The target is a MobA-like NTP transferase domain-containing protein from Acidobacteriaceae.

Target sequence: MSIAGIVLAAGSSSRLGRPKQTVVLDGEMLVERAVRVAQEAGLSPVIAVMNPEGDFGHSLQQLGCLVVINESAAEGMASSIRRGVVVAKMRKASGVVLITCDQIAISPEHLQALCEEPAIIAGSGYAGRVGIPAYFPESSFESLQQLSGDVGARELLRTARVVANEKLALDIDTEEDLARVQDTLS

Starting minibinder sequence: MKRTVEVRPPYILFSFELTKEEIEEVEKMSLKEEHDEMRKMADKLQEELKEAGLDTAGVNIVKWVQYYFTEEGPGIIFHIYFDLTALLKAMQ

Computed backbone of the complex, before any changes:
Amino acid sequence: MSIAGIVLAAGSSSRLGRPKQTVVLDGEMLVERAVRVAQEAGLSPVIAVMNPEGDFGHSLQQLGCLVVINESAAEGMASSIRRGVVVAKMRKASGVVLITCDQIAISPEHLQALCEEPAIIAGSGYAGRVGIPAYFPESSFESLQQLSGDVGARELLRTARVVANEKLALDIDTEEDLARVQDTLS
Amino acid sequence: MKRTVEVRPPYILFSFELTKEEIEEVEKMSLKEEHDEMRKMADKLQEELKEAGLDTAGVNIVKWVQYYFTEEGPGIIFHIYFDLTALLKAMQ
């Protein structure tokens, strides 16, 4: 039994004038980066939920992940979560980690920490809240499949175990954010 | 394409393993073109199911692509999942 990684990559950002998932950082699209980090964390299978209107070519083939097509992405993140969980269930995953691609400080170690107590929902603590990336055991799959709109996983995280990582508050929303990150010394 | 079928209420899963020639054609497609092809496949499957006595109009359909690698090169499987939960409850 293995824990699946679900990379939620069907959204877009109008502030960048292009989808965030195709933004390149250090030679890697953000979606490719999120898939790689999930794989390095030992999540299997890694499932990328994509908007069919995205033009990212076949780069995800090279990473060996499952690509779920969400033509209803405009309905909100819940539609992507529901579809990803179907695939995780079909692959007999014991749990899932939900991941977005705009949190560039994500690390394999943080994802592994979310999974340390496999029976317990865990969320990431940053910016005064608990959010994604988040771990949900198989016992939570039915609840995830009942999500709607944008009200989704946050309610399920109300009583979650918290893995603090303030670096996850950093995300890329604008070209200024991207330029700043690219100029920053590692 | 080599088709397999898994019938496990409340779902039916169709899986299509692509031939080398089909993989070469798919590698030229955008994700949108792949989605359009899978939508056509799902439409045909719904017609087949209806002829077999199961009308799946309005059921939730989930589509995904599995990529894998062998010594002979990349492999691709198209998956089309039919969620029959609501339909089966209505037939109760």

Every structure and binding outcome here comes from computation, not experiment.

The first design makes the change H35I in the binder's second helix, where the histidine rests against target P52, I69 and E71. Predicted affinity is about the same, so the starting design remains the incumbent. Isoleucine keeps P52 and I69 but not E71. Nearby, binder E34 gains a hydrogen bond to target H58, while binder K32 loses its backbone bond to target P52. The imidazole appears dispensable.

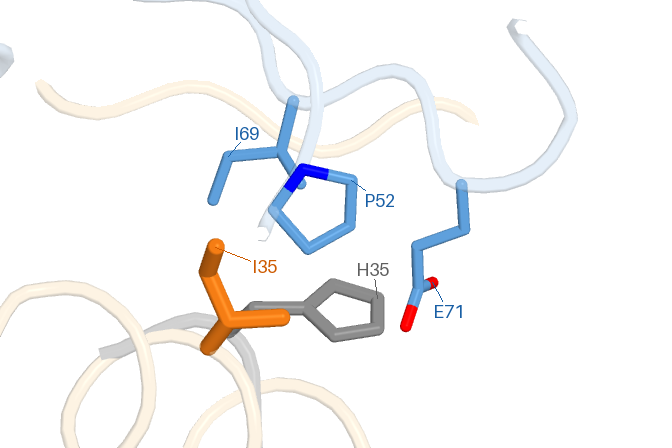
H35I beside target P52, I69 and E71, with the old side chain in gray, the new one in orange and target residues in blue. These views use one predicted model apiece and draw its polar contacts as dashes; the text follows the consensus of the predictions, so the two can differ.

Y11F+Q66E alters the binder's sheet, where Y11 on strand 2 touches target M90 and Q66 on strand 3 lies against target L66. This is a better predicted binder and becomes the incumbent. Both contacts survive, and E66 adds a salt bridge to target R91. Gaining a complementary charge with little change in shape is the likely benefit, although the loss of the tyrosine hydroxyl beside a methionine could also contribute.

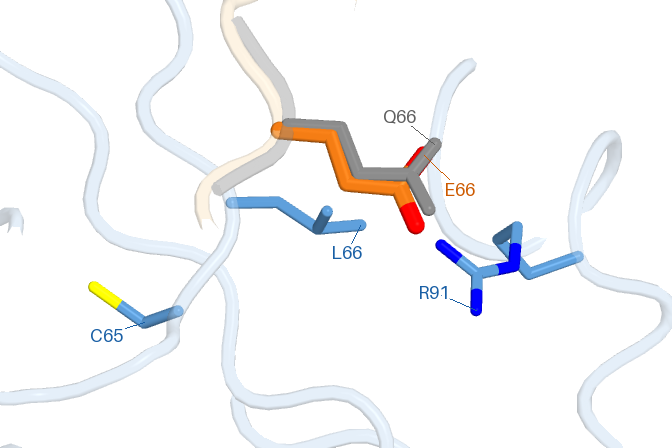
Q66E with target C65, L66 and R91.

In H35V+E66F, the binder gives up a histidine that touches target P52 and I69, and the glutamate that meets target L66 and R91. The design ranks far worse. It cannot be placed on the target with any confidence, so there are no new contacts to interpret, and the drop cannot be assigned to either change alone.

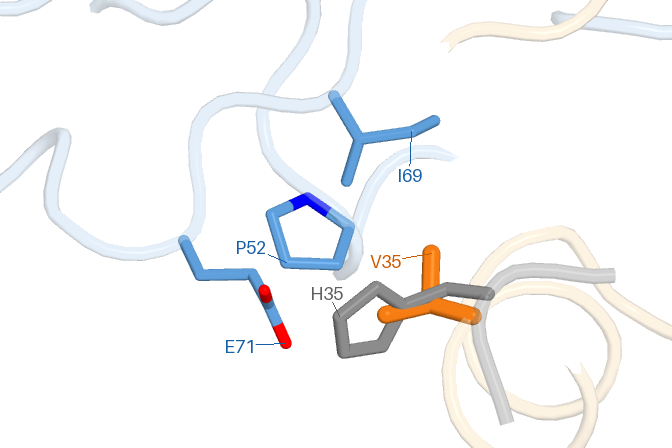
H35V with target P52, I69 and E71.

Next comes E6G+E27D+V65F. Binder E6, on strand 1, grazes target M90; E27, in helix 1, has a backbone hydrogen bond to target H58; and V65, on strand 3, pairs its backbone with target V67. Predicted affinity falls. F65 preserves the pairing and adds packing against target V67 and I69, but D27 loses the hydrogen bond and G6 makes no lasting contact. Glycine may weaken the sheet, or the ring may be too bulky for the seam between the strands.

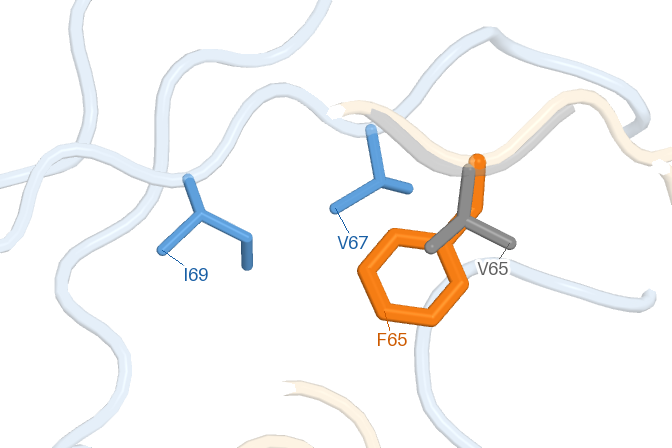
V65F with target V67 and I69.

W64L+F69N replaces two aromatics on binder strand 3. W64 sits among target V68, V87 and M90, and F69 lies against target Q61 and Q62. The result is a poorer predicted binder. Leucine reaches target L66, V68 and V87 but not M90, asparagine only brushes the glutamines, and binder V62 comes away from target V86. The smaller side chains probably bury less surface, which new hydrogen bonds from binder R8 and E27 do not seem to repay.

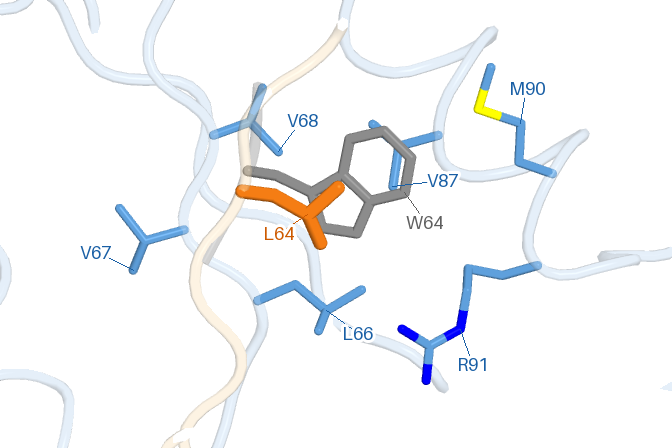
W64L with target L66, V67, V68, V87, M90 and R91.

H35V+E66Y again replaces the binder histidine at target P52 and I69 and the glutamate at target L66 and R91. It ranks about level with the incumbent, which stays. V35 and Y66 retain the packing, and although the bridge to R91 is gone, binder R39 forms one with target E71, perhaps in compensation. Valine is therefore tolerable at 35, at least in this pairing. Only a hydroxyl separates this design from H35V+E66F, and the contacts do not explain the large gap between them.

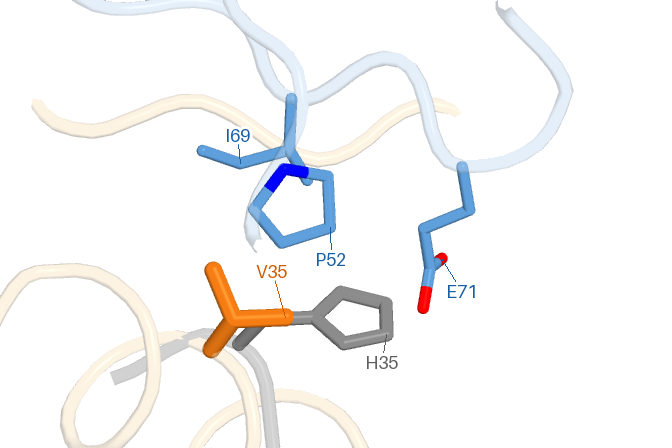
H35V shown against target P52, I69 and E71.

H35R+V65T changes the same binder histidine, next to target P52 and I69, along with the valine whose backbone pairs with target V67. Predicted affinity hardly moves, and neither change is kept. T65 maintains the pairing, while R35 makes hydrogen bonds to target N51 and the P52 backbone, plus a salt bridge to E53. These polar interactions may only just cover the cost of desolvating and ordering a long, charged side chain.

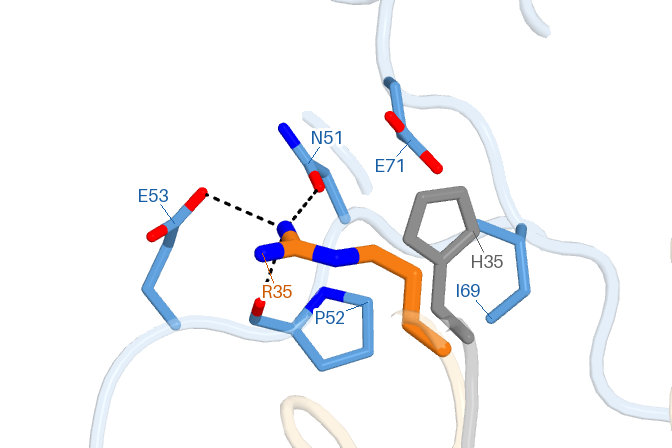
H35R with target N51, P52, E53, I69 and E71.

P10D+E27L+Y67T spans three parts of the binder. Loop residue P10 has no stable contact, E27 makes its backbone hydrogen bond to target H58, and Y67 on strand 3 leans on target Q61 and V67. Predicted affinity rises, and all three changes pass into the incumbent. D10 stays clear of the target, L27 skims H58 and Q61, and T67 keeps only Q61, while binder L31 picks up target F56. The contacts offer no clear explanation, though threonine's preference for strands may help.

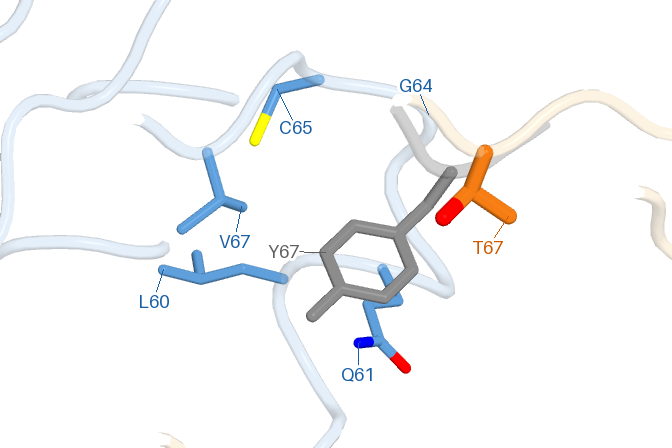
Y67T with target L60, Q61, G64, C65 and V67.

R3K+A57S involves a residue on binder strand 1 and another in a loop, neither in sustained contact with the target. The ranking is essentially unchanged, and the incumbent stands. K3 and S57 also stay out of the interface, as one might expect for conservative substitutions at such positions.

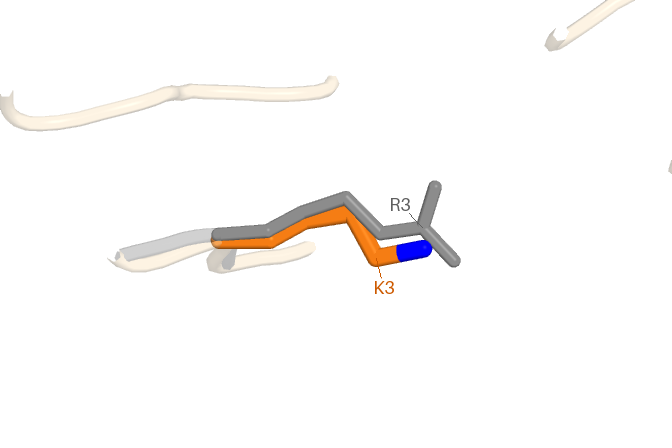
R3K, with no target residue near enough to draw.

L27E+E66Q+T67Y restores three starting residues. In the incumbent, L27 lightly touches target H58 and Q61, E66 meets target L66 and R91, and T67 contacts target Q61. This design ranks worse. Q66 still lies against L66 but has no salt bridge, E27 only grazes H58, and Y67 gains a hydrogen bond to Q61. The loss fits a useful charge pair at 66, though it shows only that the incumbent's three residues are favored as a group.

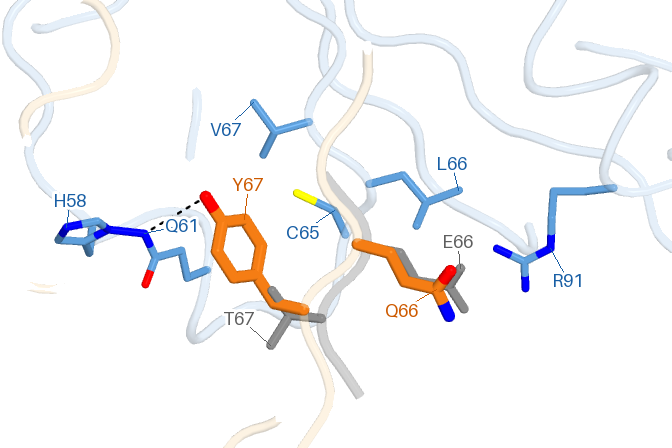
T67Y+E66Q with target H58, Q61, C65, L66, V67 and R91.

With V7T+Y68F, the changes fall on binder strands 1 and 3, at residues that do not consistently touch the target. Predicted affinity holds steady, and the changes are not carried forward. Neither new side chain engages the target, and added hydrogen bonds from binder V26 and E34 to target H58 bring no evident gain. Even on the pairing strand, a side chain can lie outside the interface.

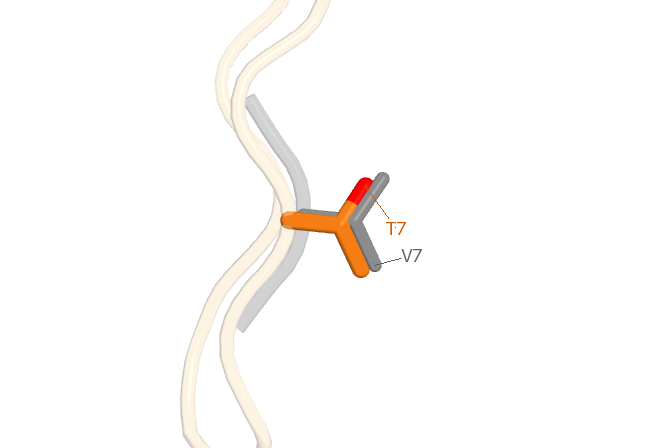
V7T, with no target residue within drawing distance.

V62D+K63V+V65Y reworks the start of binder strand 3. V62 nestles against target R83 and V86, K63 pairs its backbone with target I69 and forms a salt bridge to E71, and V65 pairs with target V67. Predicted affinity falls sharply. D62 gains a salt bridge to R83 but gives up the packing, V63 loses both the backbone bond and the bridge, and binder W64 slips off target M90. Y65 stays paired and adds contact with target V67 and I69. The likeliest reading is that this end of the strand loosens, with the blame impossible to divide among the three changes.

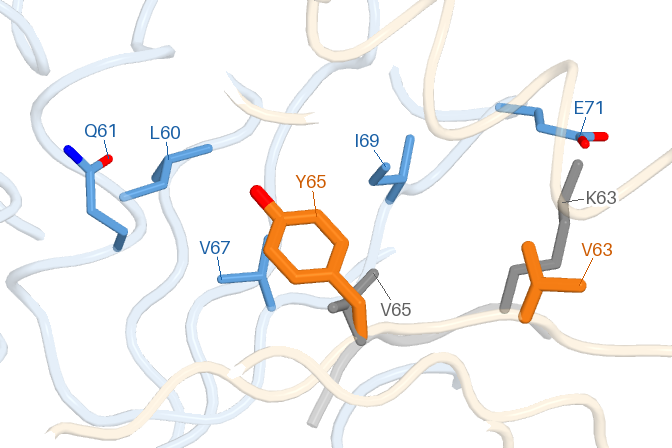
V65Y+K63V with target L60, Q61, V67, I69 and E71.

E6L+W64M replaces the binder glutamate at the fringe of target M90 and the tryptophan that covers target V68, V87 and M90. It is a poorer predicted binder than the incumbent. Methionine reaches the same residues and target L66 too, while L6 makes no lasting contact. Around them, however, binder F11 loses target M90, and binder V62 loses target R83 and V86. Both designs that replace W64 disturb V62, which suggests that the broad, rigid indole organizes its neighbors, although neither changes W64 alone.

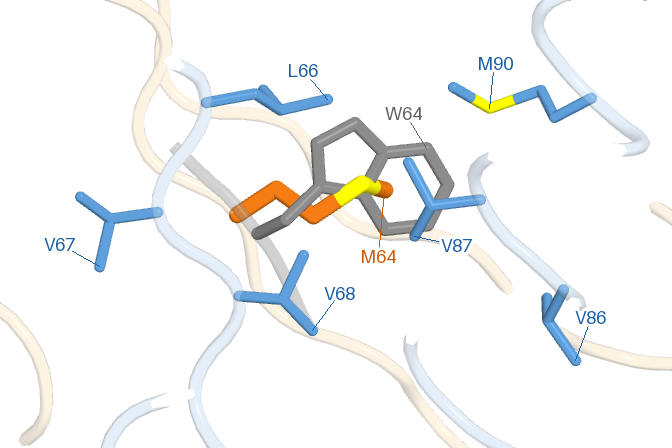
W64M with target L66, V67, V68, V86, V87 and M90.

R3K now appears by itself, at the binder strand 1 position where arginine has no regular partner on the target. The design ranks alongside the incumbent and is not adopted. Lysine finds no partner either and preserves the charge, in keeping with the result for R3K+A57S.

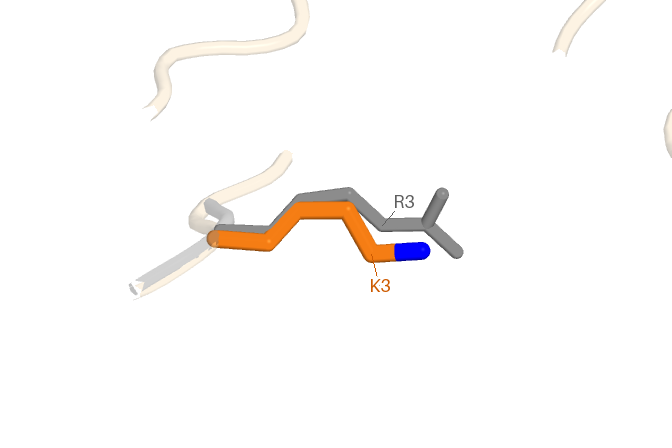
R3K on the binder, with no target residue close enough to show.

In E6I+E47A, binder E6 has only a glancing contact with target M90, and E47 in helix 2 has none that persists. There is no appreciable shift in predicted affinity, so the incumbent remains. Neither new residue settles against the target. Glutamate thus seems unnecessary at 6, which points toward W64M as the costlier part of E6L+W64M, though isoleucine and leucine need not behave alike.

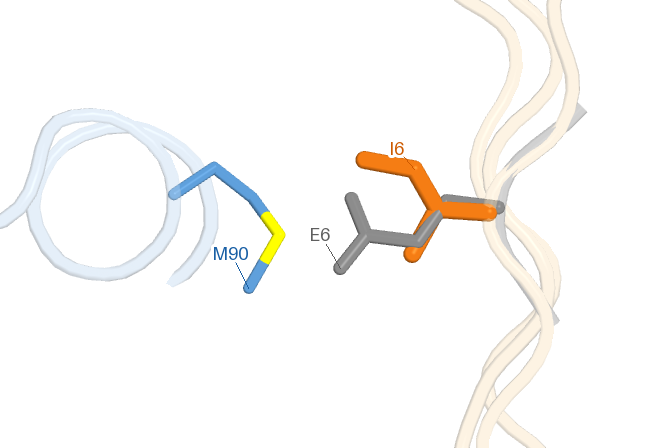
E6I with target M90.

E34R+H35R+N60D changes the charge at three binder positions. E34 in helix 2 hydrogen-bonds to target Q61, H35 touches target P52, I69 and E71, and loop residue N60 just reaches target R83. The design is a comparable predicted binder and does not replace the incumbent. R34 keeps the bond to Q61, and salt bridges form from binder R35, D60 and R39 to target E53, R83 and E71, respectively. Water may compete too well for these charges to leave a net benefit.

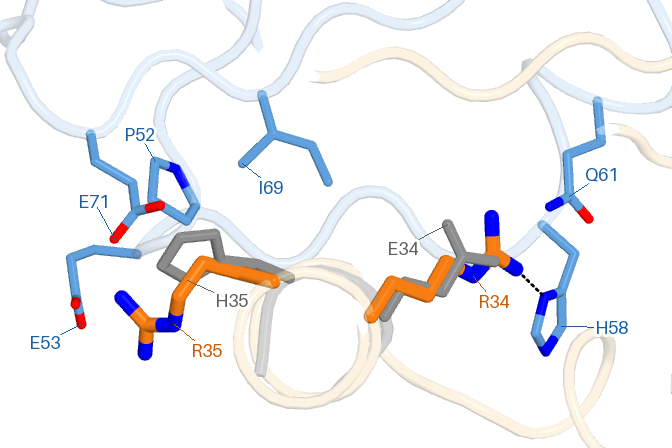
H35R+E34R with target P52, E53, H58, Q61, I69 and E71.

E34I puts a branched hydrophobic residue in place of the binder glutamate that hydrogen-bonds to target Q61. The design ranks better and becomes the incumbent. I34 trades that bond for packing against target L60, and binder F69 gains contact with target Q61. Here the credit belongs to a single change. Glutamate and arginine both bond to Q61, so covering the neighboring leucine is plausibly worth more than that polar interaction.

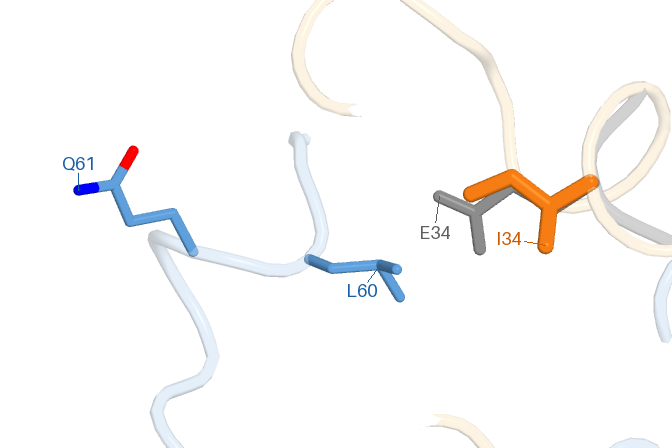
E34I with target L60 and Q61.

That design is the best overall. It carries P10D+Y11F+E27L+E34I+Q66E+Y67T, ranks far better than the start, and has a confidently predicted interface.

Final sequence: MKRTVEVRPDFILFSFELTKEEIEEVLKMSLKEIHDEMRKMADKLQEELKEAGLDTAGVNIVKWVETYFTEEGPGIIFHIYFDLTALLKAMQ

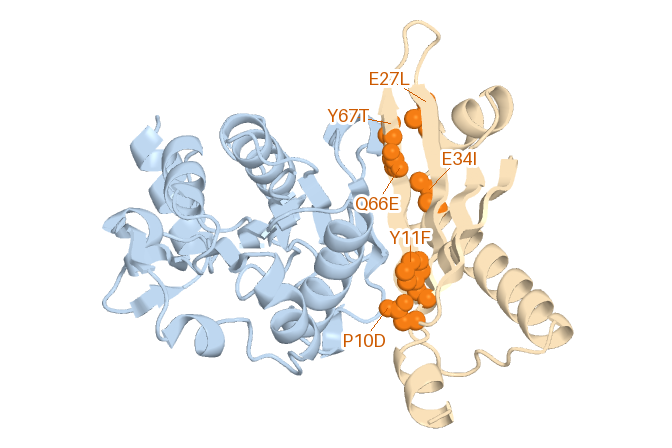
The final complex, with the target in pale blue, the binder in pale orange and side chains that differ from the start as orange spheres.

Against this target, the predictions favor a binder that pairs with its exposed strand, with the backbones of binder K63 and V65 bonded to target I69 and V67. Beside that seam they favor a connected hydrophobic cluster: binder W64 over target V68, V87 and M90, supported by binder V62, F11 and Y81 along the target helix bearing V86 and M90. Complementary charges flank the pairing, with binder K63 facing target E71 and binder E66 facing target R91, although the latter bridge is not indispensable.

From the binder's second helix, the predictions favor nonpolar side chains, L31 against target M50, P52 and I69, and I34 against target L60, the only improvement traced to a single change. Binder L27 and T67 are worth keeping, with support only from combined changes. Binder position 35 accepts histidine, isoleucine, valine or arginine in at least some settings.

The predictions disfavor designs that shrink binder W64, disrupt the packing and pairing at 62 and 63, or place an aromatic ring at 65 or phenylalanine at 66, though each of these is seen only alongside other changes. Extra salt bridges around the edge bring little predicted gain, so the better prospect is to preserve the strand pairing and cover the nonpolar surface on either side of it.